# Side-chain swaps in a minibinder against a CobW C-terminal domain

The binder covers one face of a β-sheet, its exposed edge strand and the neighbouring loops on a CobW C-terminal domain-containing protein from Alphaproteobacteria. This surface has a hydrophobic centre and a charged rim. All structures and outcomes here are model predictions, and none comes from an experiment.

Target: MADVAALQETLRRLAREHDVLRVKGYAAVTGKPMRLLVQAVGERVQLHYDRPWGAETRATRLVAIAERADLDAVAIRAVPGA

Starting binder: GESPKDYALRRLDELAREFGLSRSAKERIARKIRRAAPDDAIALIRALIRMFDEGTDRSAGNPADLEEFRRDGRERARRLGLVLRVL

Predicted starting complex, target first:
């Protein structure tokens, strides 16, 4: 739960500070066997667990669409899990 | 009535308020709309609206196919003058 709240705030910060318009993907949350689906449009974030990881490699994988090119230098290290 | 560019700018303002777009992103997109020919301005804002609706529409399907989103997103980003990044 705390990791999910941190992710939500990170996604909102990406929208405010890095001109991120859209995010889609899934996240590995520490201590959770379920895959967290991630959708964001601007600061509007939807997160929900969809299915167990099972034999899948647990990895956070997010794709962002933004107005600015500087995104990849800054943001992903703050995403919890992995 | 309303010109194509005025329509596109109005819809952009509505999207920015609804979804909390940064002032910088809103201004950069507005500049693209103002520079575009009228038909291009309409195409731009409609594509942006579609991208946002897909991200919030629970009936639009599960976002489980990230590779499809990435491929389609690269082309969409190119068309809109945006940047796609894998985080």
């Amino acid at each position: 739960m705390a990791d999910v709240a941190a992710l939500q705030e990170t996604l909102r910060r990406l929208a405010r500070e890095h001109d991120v318009l859209r995010v889609k993907g899934y996240a590995a949350v520490t201590g959770k066997p379920m895959r967290l689906l991630v959708q964001a449009v601007g600061e509007r974030v939807q997160l929900h667990y969809d299915r167990p990881w099972g034999a899948e490699t647990r990895a956070t994988r997010l794709v962002a669409i933004a107005e600015r090119a500087d995104l990849d230098a800054v943001a992903i290290r703050a995403v919890p899990g992995a | 009535g309303e010109s194509p560019k005025d329509y596109a700018l109005r819809r952009l303002d509505e999207l920015a308020r609804e979804f909390g777009l940064s002032r910088s992103a809103k201004e950069r997109i507005a500049r693209k709309i103002r520079r575009a020919a009228p038909d291009d301005a309409i195409a731009l804002i409609r594509a942006l609206i579609r991208m946002f609706d897909e991200g919030t529409d629970r009936s639009a399907g599960n976002p489980a196919d990230l590779e499809e989103f990435r491929r389609d997103g690269r082309e969409r980003a190119r068309r809109l003058g945006l940047v796609l990044r894998v985080l």

The 87-residue binder has four helices and a short C-terminal strand. Its F19, M51, F52, L66, F69 and L82 cover the target's L21, V41, V63 and I65, while its tail makes backbone hydrogen bonds to target L62, A64 and A66. Each design is made from, and compared with, the best one so far, called the parent.

## P63G/V83S

With P63G/V83S, predicted binding is essentially unchanged. Glycine in helix 4 gives up the proline's contact with target K24. Serine in the strand loses target R68 but keeps A69 and the backbone hydrogen bond to A66. The lost contacts seem to matter little here, and the starting binder remains the parent.

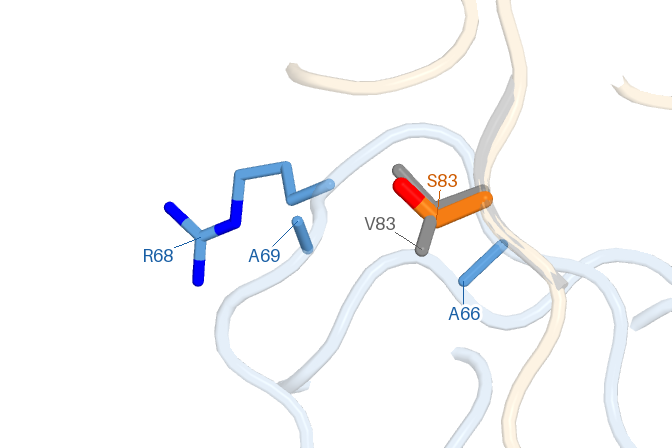
V83S beside target A66, R68 and A69, with the old side chain gray, the new one orange and target residues blue. Dashes in these pictures mark polar contacts in a single prediction; the text goes by what most predictions agree on, which may be fewer bonds.

## G20A/L48I/F52L/R58H

G20A/L48I/F52L/R58H brings a predicted gain. In the binder's loops, A20 rests against target E43, which glycine only grazed, and H58 hydrogen-bonds to target H48, where arginine had just brushed Q46. In helix 3, L52 covers target L21 and V41 as phenylalanine did, and I48 has no lasting target contact.

The new loop contacts may outweigh binder R76 coming near the like-charged target R22, but no swap can be credited alone. All four carry forward into the new parent.

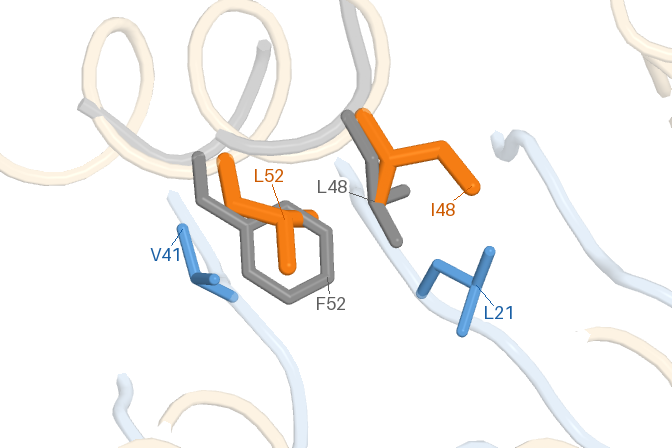
F52L and L48I with target L21 and V41.

## A20G/L52F/D65S/L87M

Predicted binding is reduced by A20G/L52F/D65S/L87M, and the parent stays. At the binder's C-terminus, methionine keeps the leucine's contacts and also reaches target L14 and V79, while S65 skims target K24. The other swaps restore starting residues, with G20 loosening the contact with target E43. Added contacts do not guarantee a better design, and these do not reveal which swap is costly.

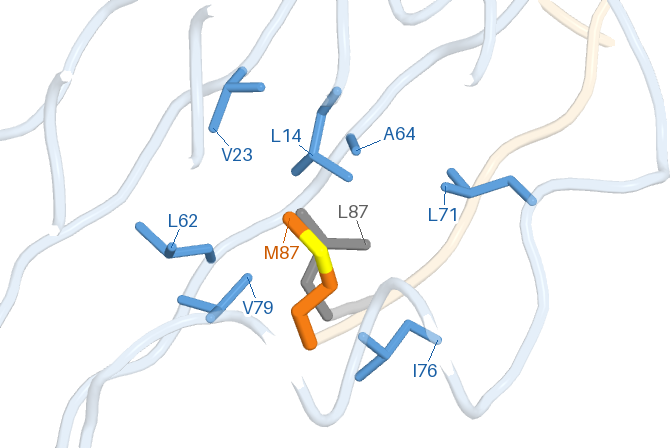
L87M among target L14, L62, A64, I76 and V79.

## A25P/L84I

A25P/L84I causes a large predicted loss and is dropped. The binder can no longer be placed reliably, so only the parent's contacts offer clues. There, A25 in helix 2 lies against target D19 and E67, and L84 in the strand meets target V63. Proline lacks an amide hydrogen and may distort the helix, though isoleucine's different shape could also contribute.

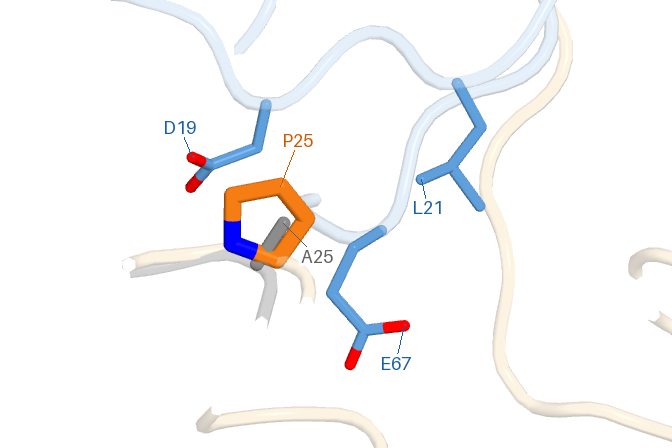
A25P near target D19, L21 and E67.

## E54L/G55V/D65F/F69I

Predicted binding falls sharply with E54L/G55V/D65F/F69I, and no dependable complex emerges. In the parent, G55 of helix 3 sits just off target R22, Q39 and V41, where valine may not fit. Binder F69 spans target V63, I65, R22 and K24, a reach that isoleucine probably lacks. None of the swaps is kept.

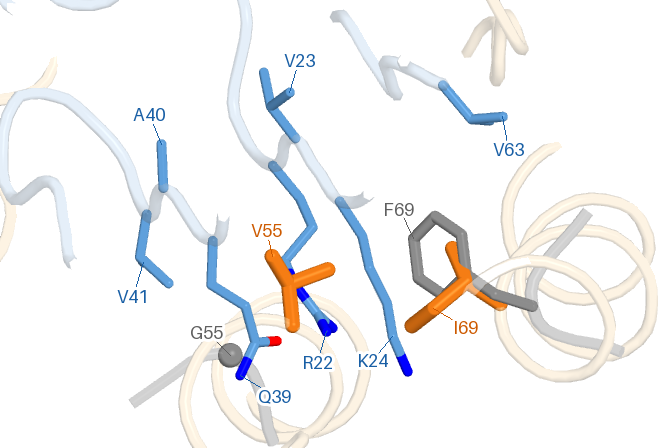
G55V and F69I laid onto the parent's pose, with target R22, K24, Q39, V41 and V63.

## F69R/L87I

F69R/L87I gives a large predicted loss, leaving the binder's position uncertain and the parent in place. Arginine would put a positive charge where the ring lay against target R22 and K24, so repulsion is plausible. Isoleucine branches close to the backbone and may also fit less well than binder L87 among target L62, A64 and I76.

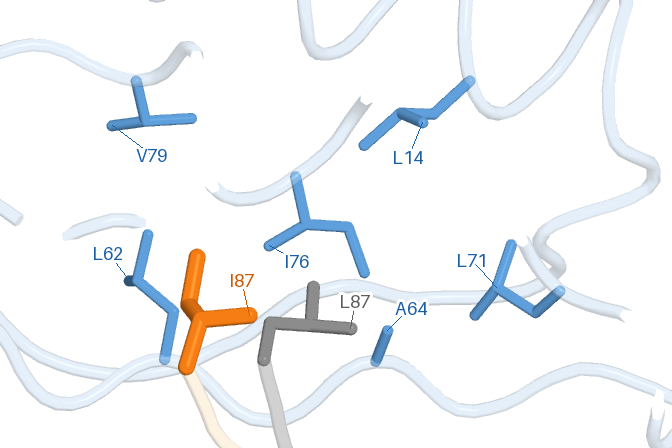
L87I with target L14, L62, A64, L71, I76 and V79.

## F19D/I29V/L52M/E54D

With F19D/I29V/L52M/E54D, predicted binding is greatly reduced, and the design is set aside without a credible bound structure. The parent's F19, in helix 1, leans on target V41 and R44 while its backbone bonds to E43. Aspartate might pair with the arginine but would leave the valine uncovered. Shortening binder I29, which touches target L21 and E67, could add to the cost.

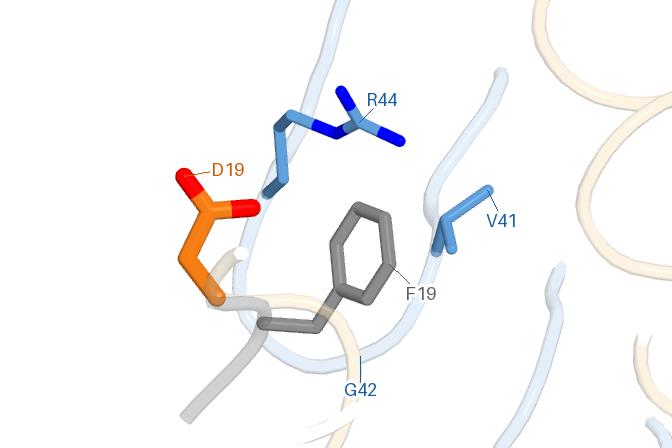
F19D beside target V41, G42 and R44.

## R28E/L52F/H58K/L82I

A large predicted loss follows R28E/L52F/H58K/L82I, so the parent stands. The new interface is unresolved, but in the old one, binder R28 forms a salt bridge with target D19 and lies along E67. Glutamate would face both acids, which may outweigh any attraction to target R68. The swaps may also disturb the hydrogen bond from binder H58 to target H48 and the fit of binder L82 against target L21 and I65.

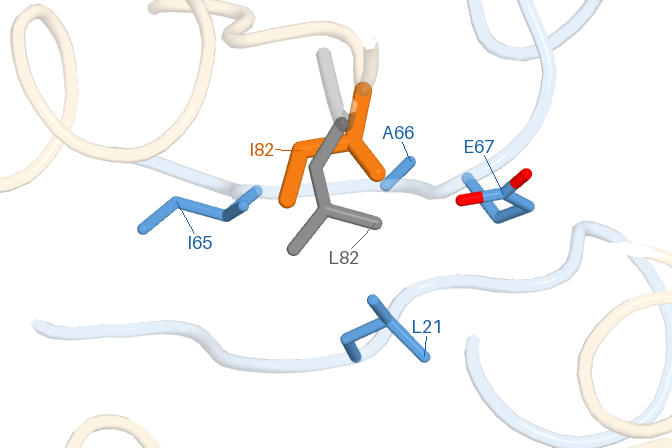
L82I with target L21, I65, A66 and E67.

## F19W/H58Y

F19W/H58Y strongly reduces predicted binding and is not retained. Both swaps enlarge an aromatic side chain, the first against target V41 and R44, the second against target H48. Crowding is a reasonable guess, but without a trustworthy model of the complex it cannot be assigned to either site.

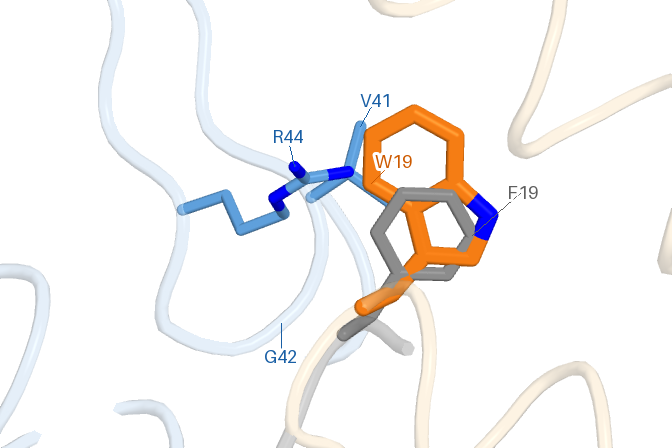
F19W next to target V41, G42 and R44.

## L52F/H58R/G61S/L82R

The result of L52F/H58R/G61S/L82R is a large predicted loss, with no settled binding mode. F52 and R58 both occur in the starting binder, so suspicion falls on the other swaps. Arginine at 82 would bring a charge onto the hydrophobic target L21 and I65, and serine at 61 might restrict a binder loop. The parent is kept.

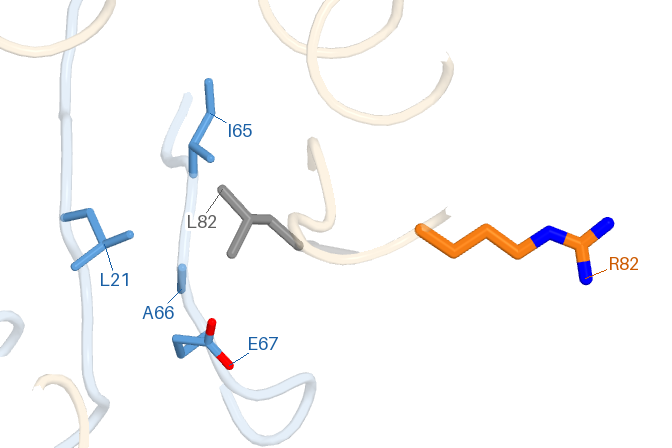
L82R laid onto the parent's pose, near target L21, I65, A66 and E67.

## S24D/G73M

Predicted binding drops steeply for S24D/G73M, which is discarded. The parent's S24 hydrogen-bonds to target D19, and aspartate would replace that pairing with adjacent negative charges. Binder G73 in helix 4 passes close to target I65, perhaps leaving no room for methionine. Either could explain why the variant finds no clear placement.

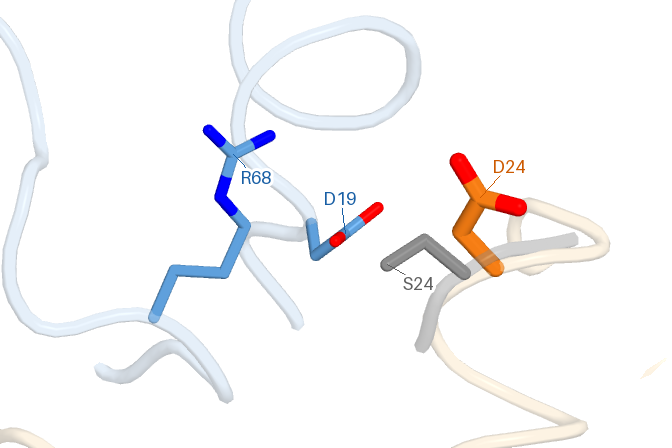
S24D with target D19 and R68.

## A20G/L82M

Predicted binding is improved by A20G/L82M, and this design becomes the parent. M82, in the loop before the binder's strand, keeps the leucine's contacts with target L21, I65 and E67 but not A66. G20 only grazes target G42 and E43. The contacts do not explain the gain. Flexible, unbranched methionine may settle more comfortably here, but its effect is not separated from the glycine's.

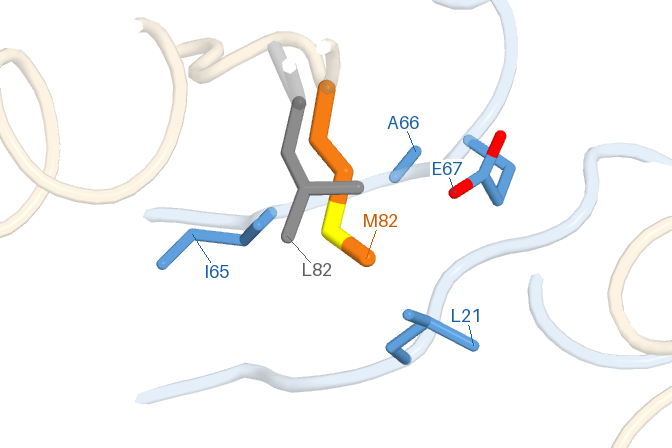
L82M beside target L21, I65, A66 and E67.

## I48L/V83S

I48L/V83S produces a predicted loss and is not carried forward. S83 again keeps the backbone bond to target A66 while losing R68. Binder L48 now brushes target L21, but binder L52 loses its contact there, and the binder's H58 and G61 let go of target H48 and R35. Since V83S was tolerated alongside P63G, a shift of helix 3 caused by I48L is plausible, although the backgrounds differ.

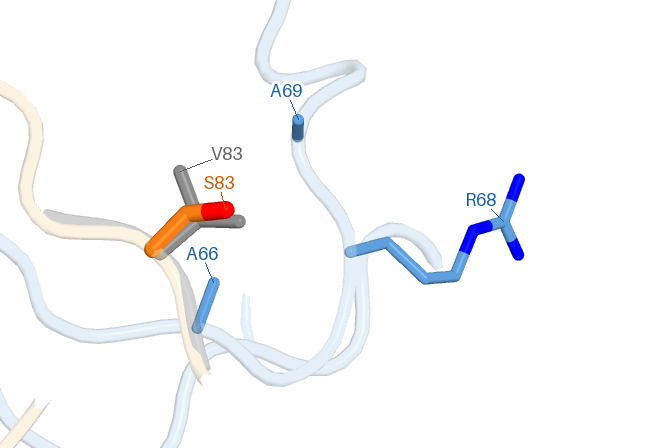
V83S with target A66, R68 and A69.

## F19Y/H58P

F19Y/H58P leaves predicted binding about level, so the parent is not replaced. Tyrosine preserves the ring's contacts with target V41 and R44 and the backbone bond to E43. Proline retains only a faint contact with target H48, which suggests that the histidine is dispensable in this parent.

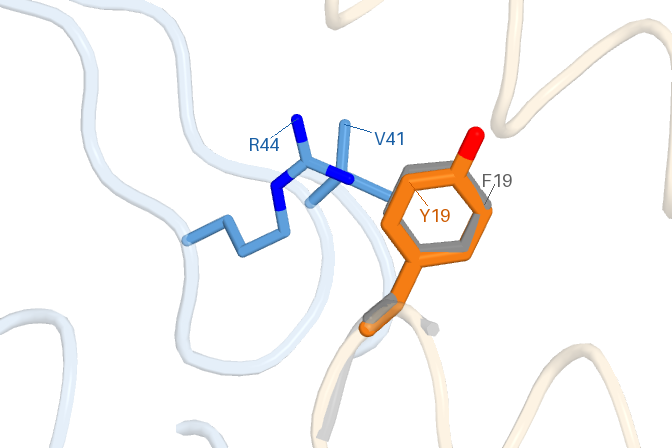
F19Y against target V41 and R44.

## S24D/A25E/L66S/R85I

S24D/A25E/L66S/R85I is rejected with a large predicted loss and no reliable complex. It adds acids to helix 2 opposite target D19 and E67, where repulsion is likely. Serine also removes most of the side chain with which binder L66 covers target K24, G25, Y26, R61 and V63. Binder R85 bonds to target A64 through its backbone, which isoleucine could in principle still do.

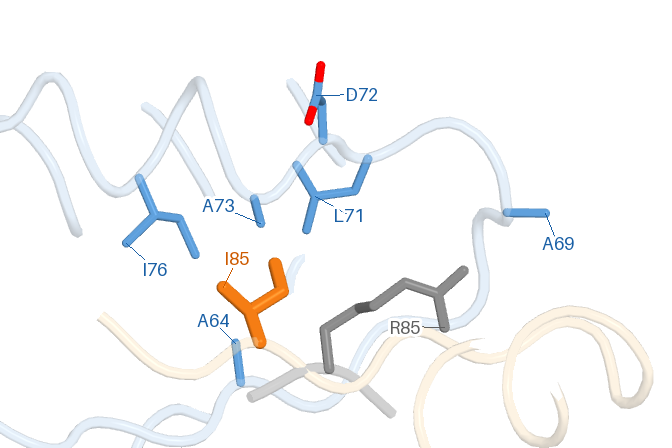
R85I near target A64, A69, L71 and I76.

## F19Y/R28H/I29G/L87I

Predicted binding is much reduced with F19Y/R28H/I29G/L87I, and the parent stays. The binder's placement is uncertain, but Y19 was tolerated earlier, pointing to the other swaps. Histidine probably cannot maintain the salt bridge from binder R28 to target D19, and glycine at 29 would lose contact with target E67 and may loosen helix 2. L87I again appears in a large loss without being tested alone.

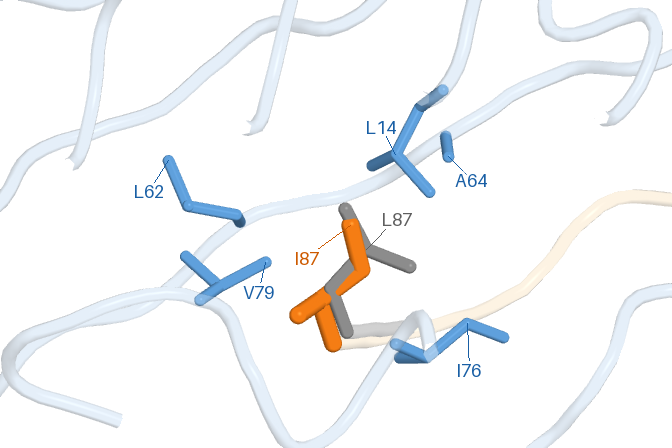
L87I among target L14, L62, A64, I76 and V79.

## F19W/G20A/I29V/D65E

F19W/G20A/I29V/D65E yields a large predicted loss, with no well-defined interface, and is dropped. A20 belonged to an earlier parent, and binder D65 only skims target K24. Tryptophan may be too bulky against target V41 and R44, where phenylalanine and tyrosine both fit. However, I29V, which trims a side chain touching target E67, also featured in an earlier large loss.

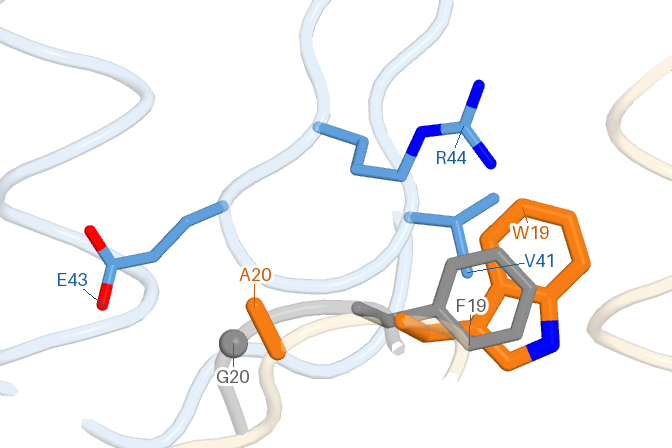
F19W and G20A with target V41, E43 and R44.

## P63Y/F69K/M82L/L84P

With P63Y/F69K/M82L/L84P, predicted binding falls far below that of the parent, which is retained. No convincing complex forms, and the old contacts suggest two causes. Lysine at 69 would replace a ring with a positive charge beside target R22 and K24. Proline at 84, where leucine meets target V63, could distort the strand between the residues that bond to target A66 and A64.

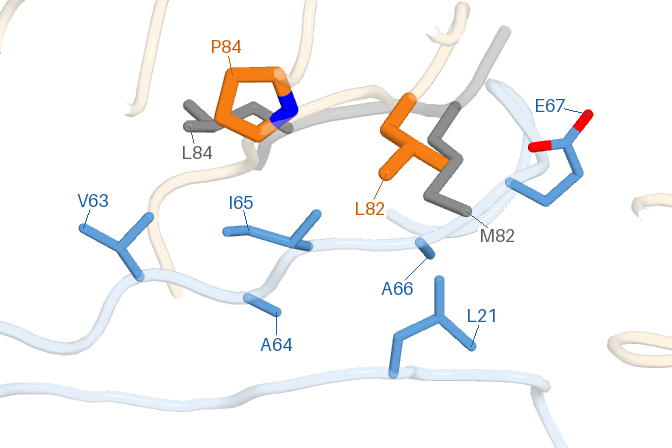
M82L and L84P alongside target L21 and V63 to E67.

## L66E/F69H/R76Q/R85M

L66E/F69H/R76Q/R85M leads to a large predicted loss and is not adopted. Glutamine would relieve the like-charge approach of binder R76 to target R22, and methionine could keep the backbone bond to target A64. But the swaps at 66 and 69 make helix 4 more polar where it covers target Y26, V63 and I65, a likely reason that no bound arrangement is well supported.

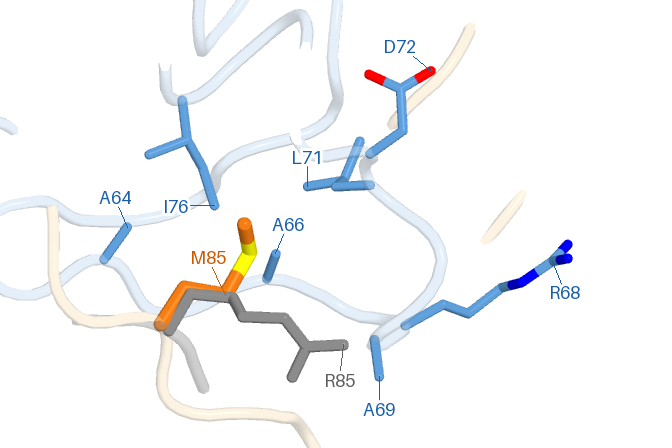
R85M near target A64, A66, L71 and I76.

## The final design

The best design overall comes from A20G/L82M, with predicted binding improved over the start and a confidently modelled interface. Because position 20 returns to glycine, its net swaps are L48I/F52L/R58H/L82M.

Final binder: GESPKDYALRRLDELAREFGLSRSAKERIARKIRRAAPDDAIALIRAIIRMLDEGTDHSAGNPADLEEFRRDGRERARRLGMVLRVL

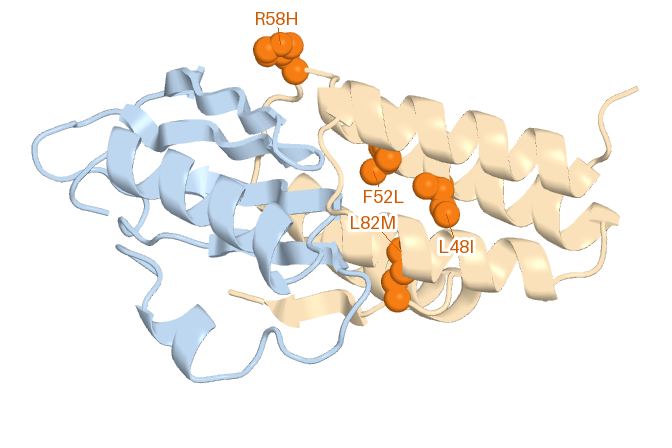
The whole final complex, with the target pale blue, the binder pale orange and side chains that differ from the start as orange spheres.

## What this target wants

The predictions favor hydrophobic cover for the centre of the sheet, although every design combines swaps, so preferences at single positions are inferences. Binder L66 and F69 lie over target V63 and its neighbours, M51 and M82 over target L21 and I65, and L52 over target L21 and V41. Position 82 suits methionine or leucine, and position 19 suits phenylalanine or tyrosine. Isoleucine at 48 may support this layer from behind.

At the sheet's edge, the predictions favor an unbroken binder strand, with backbone bonds from positions 83, 85 and 87 to target A66, A64 and L62, and leucine at the end. Opposite the acidic target D19 and E67, they favor a neutral hydrogen-bonding serine at 24, a small alanine at 25, isoleucine at 29 and positive charges at 28 and 32.

The binder changes to avoid are those that accompany large predicted losses: acids at 24, 25 or 28, polar or charged residues at 66 or 69, tryptophan or aspartate at 19, arginine at 82, isoleucine at 69, 82 or 87, bulk in place of G55 or G73, and proline in helix 2 or the strand.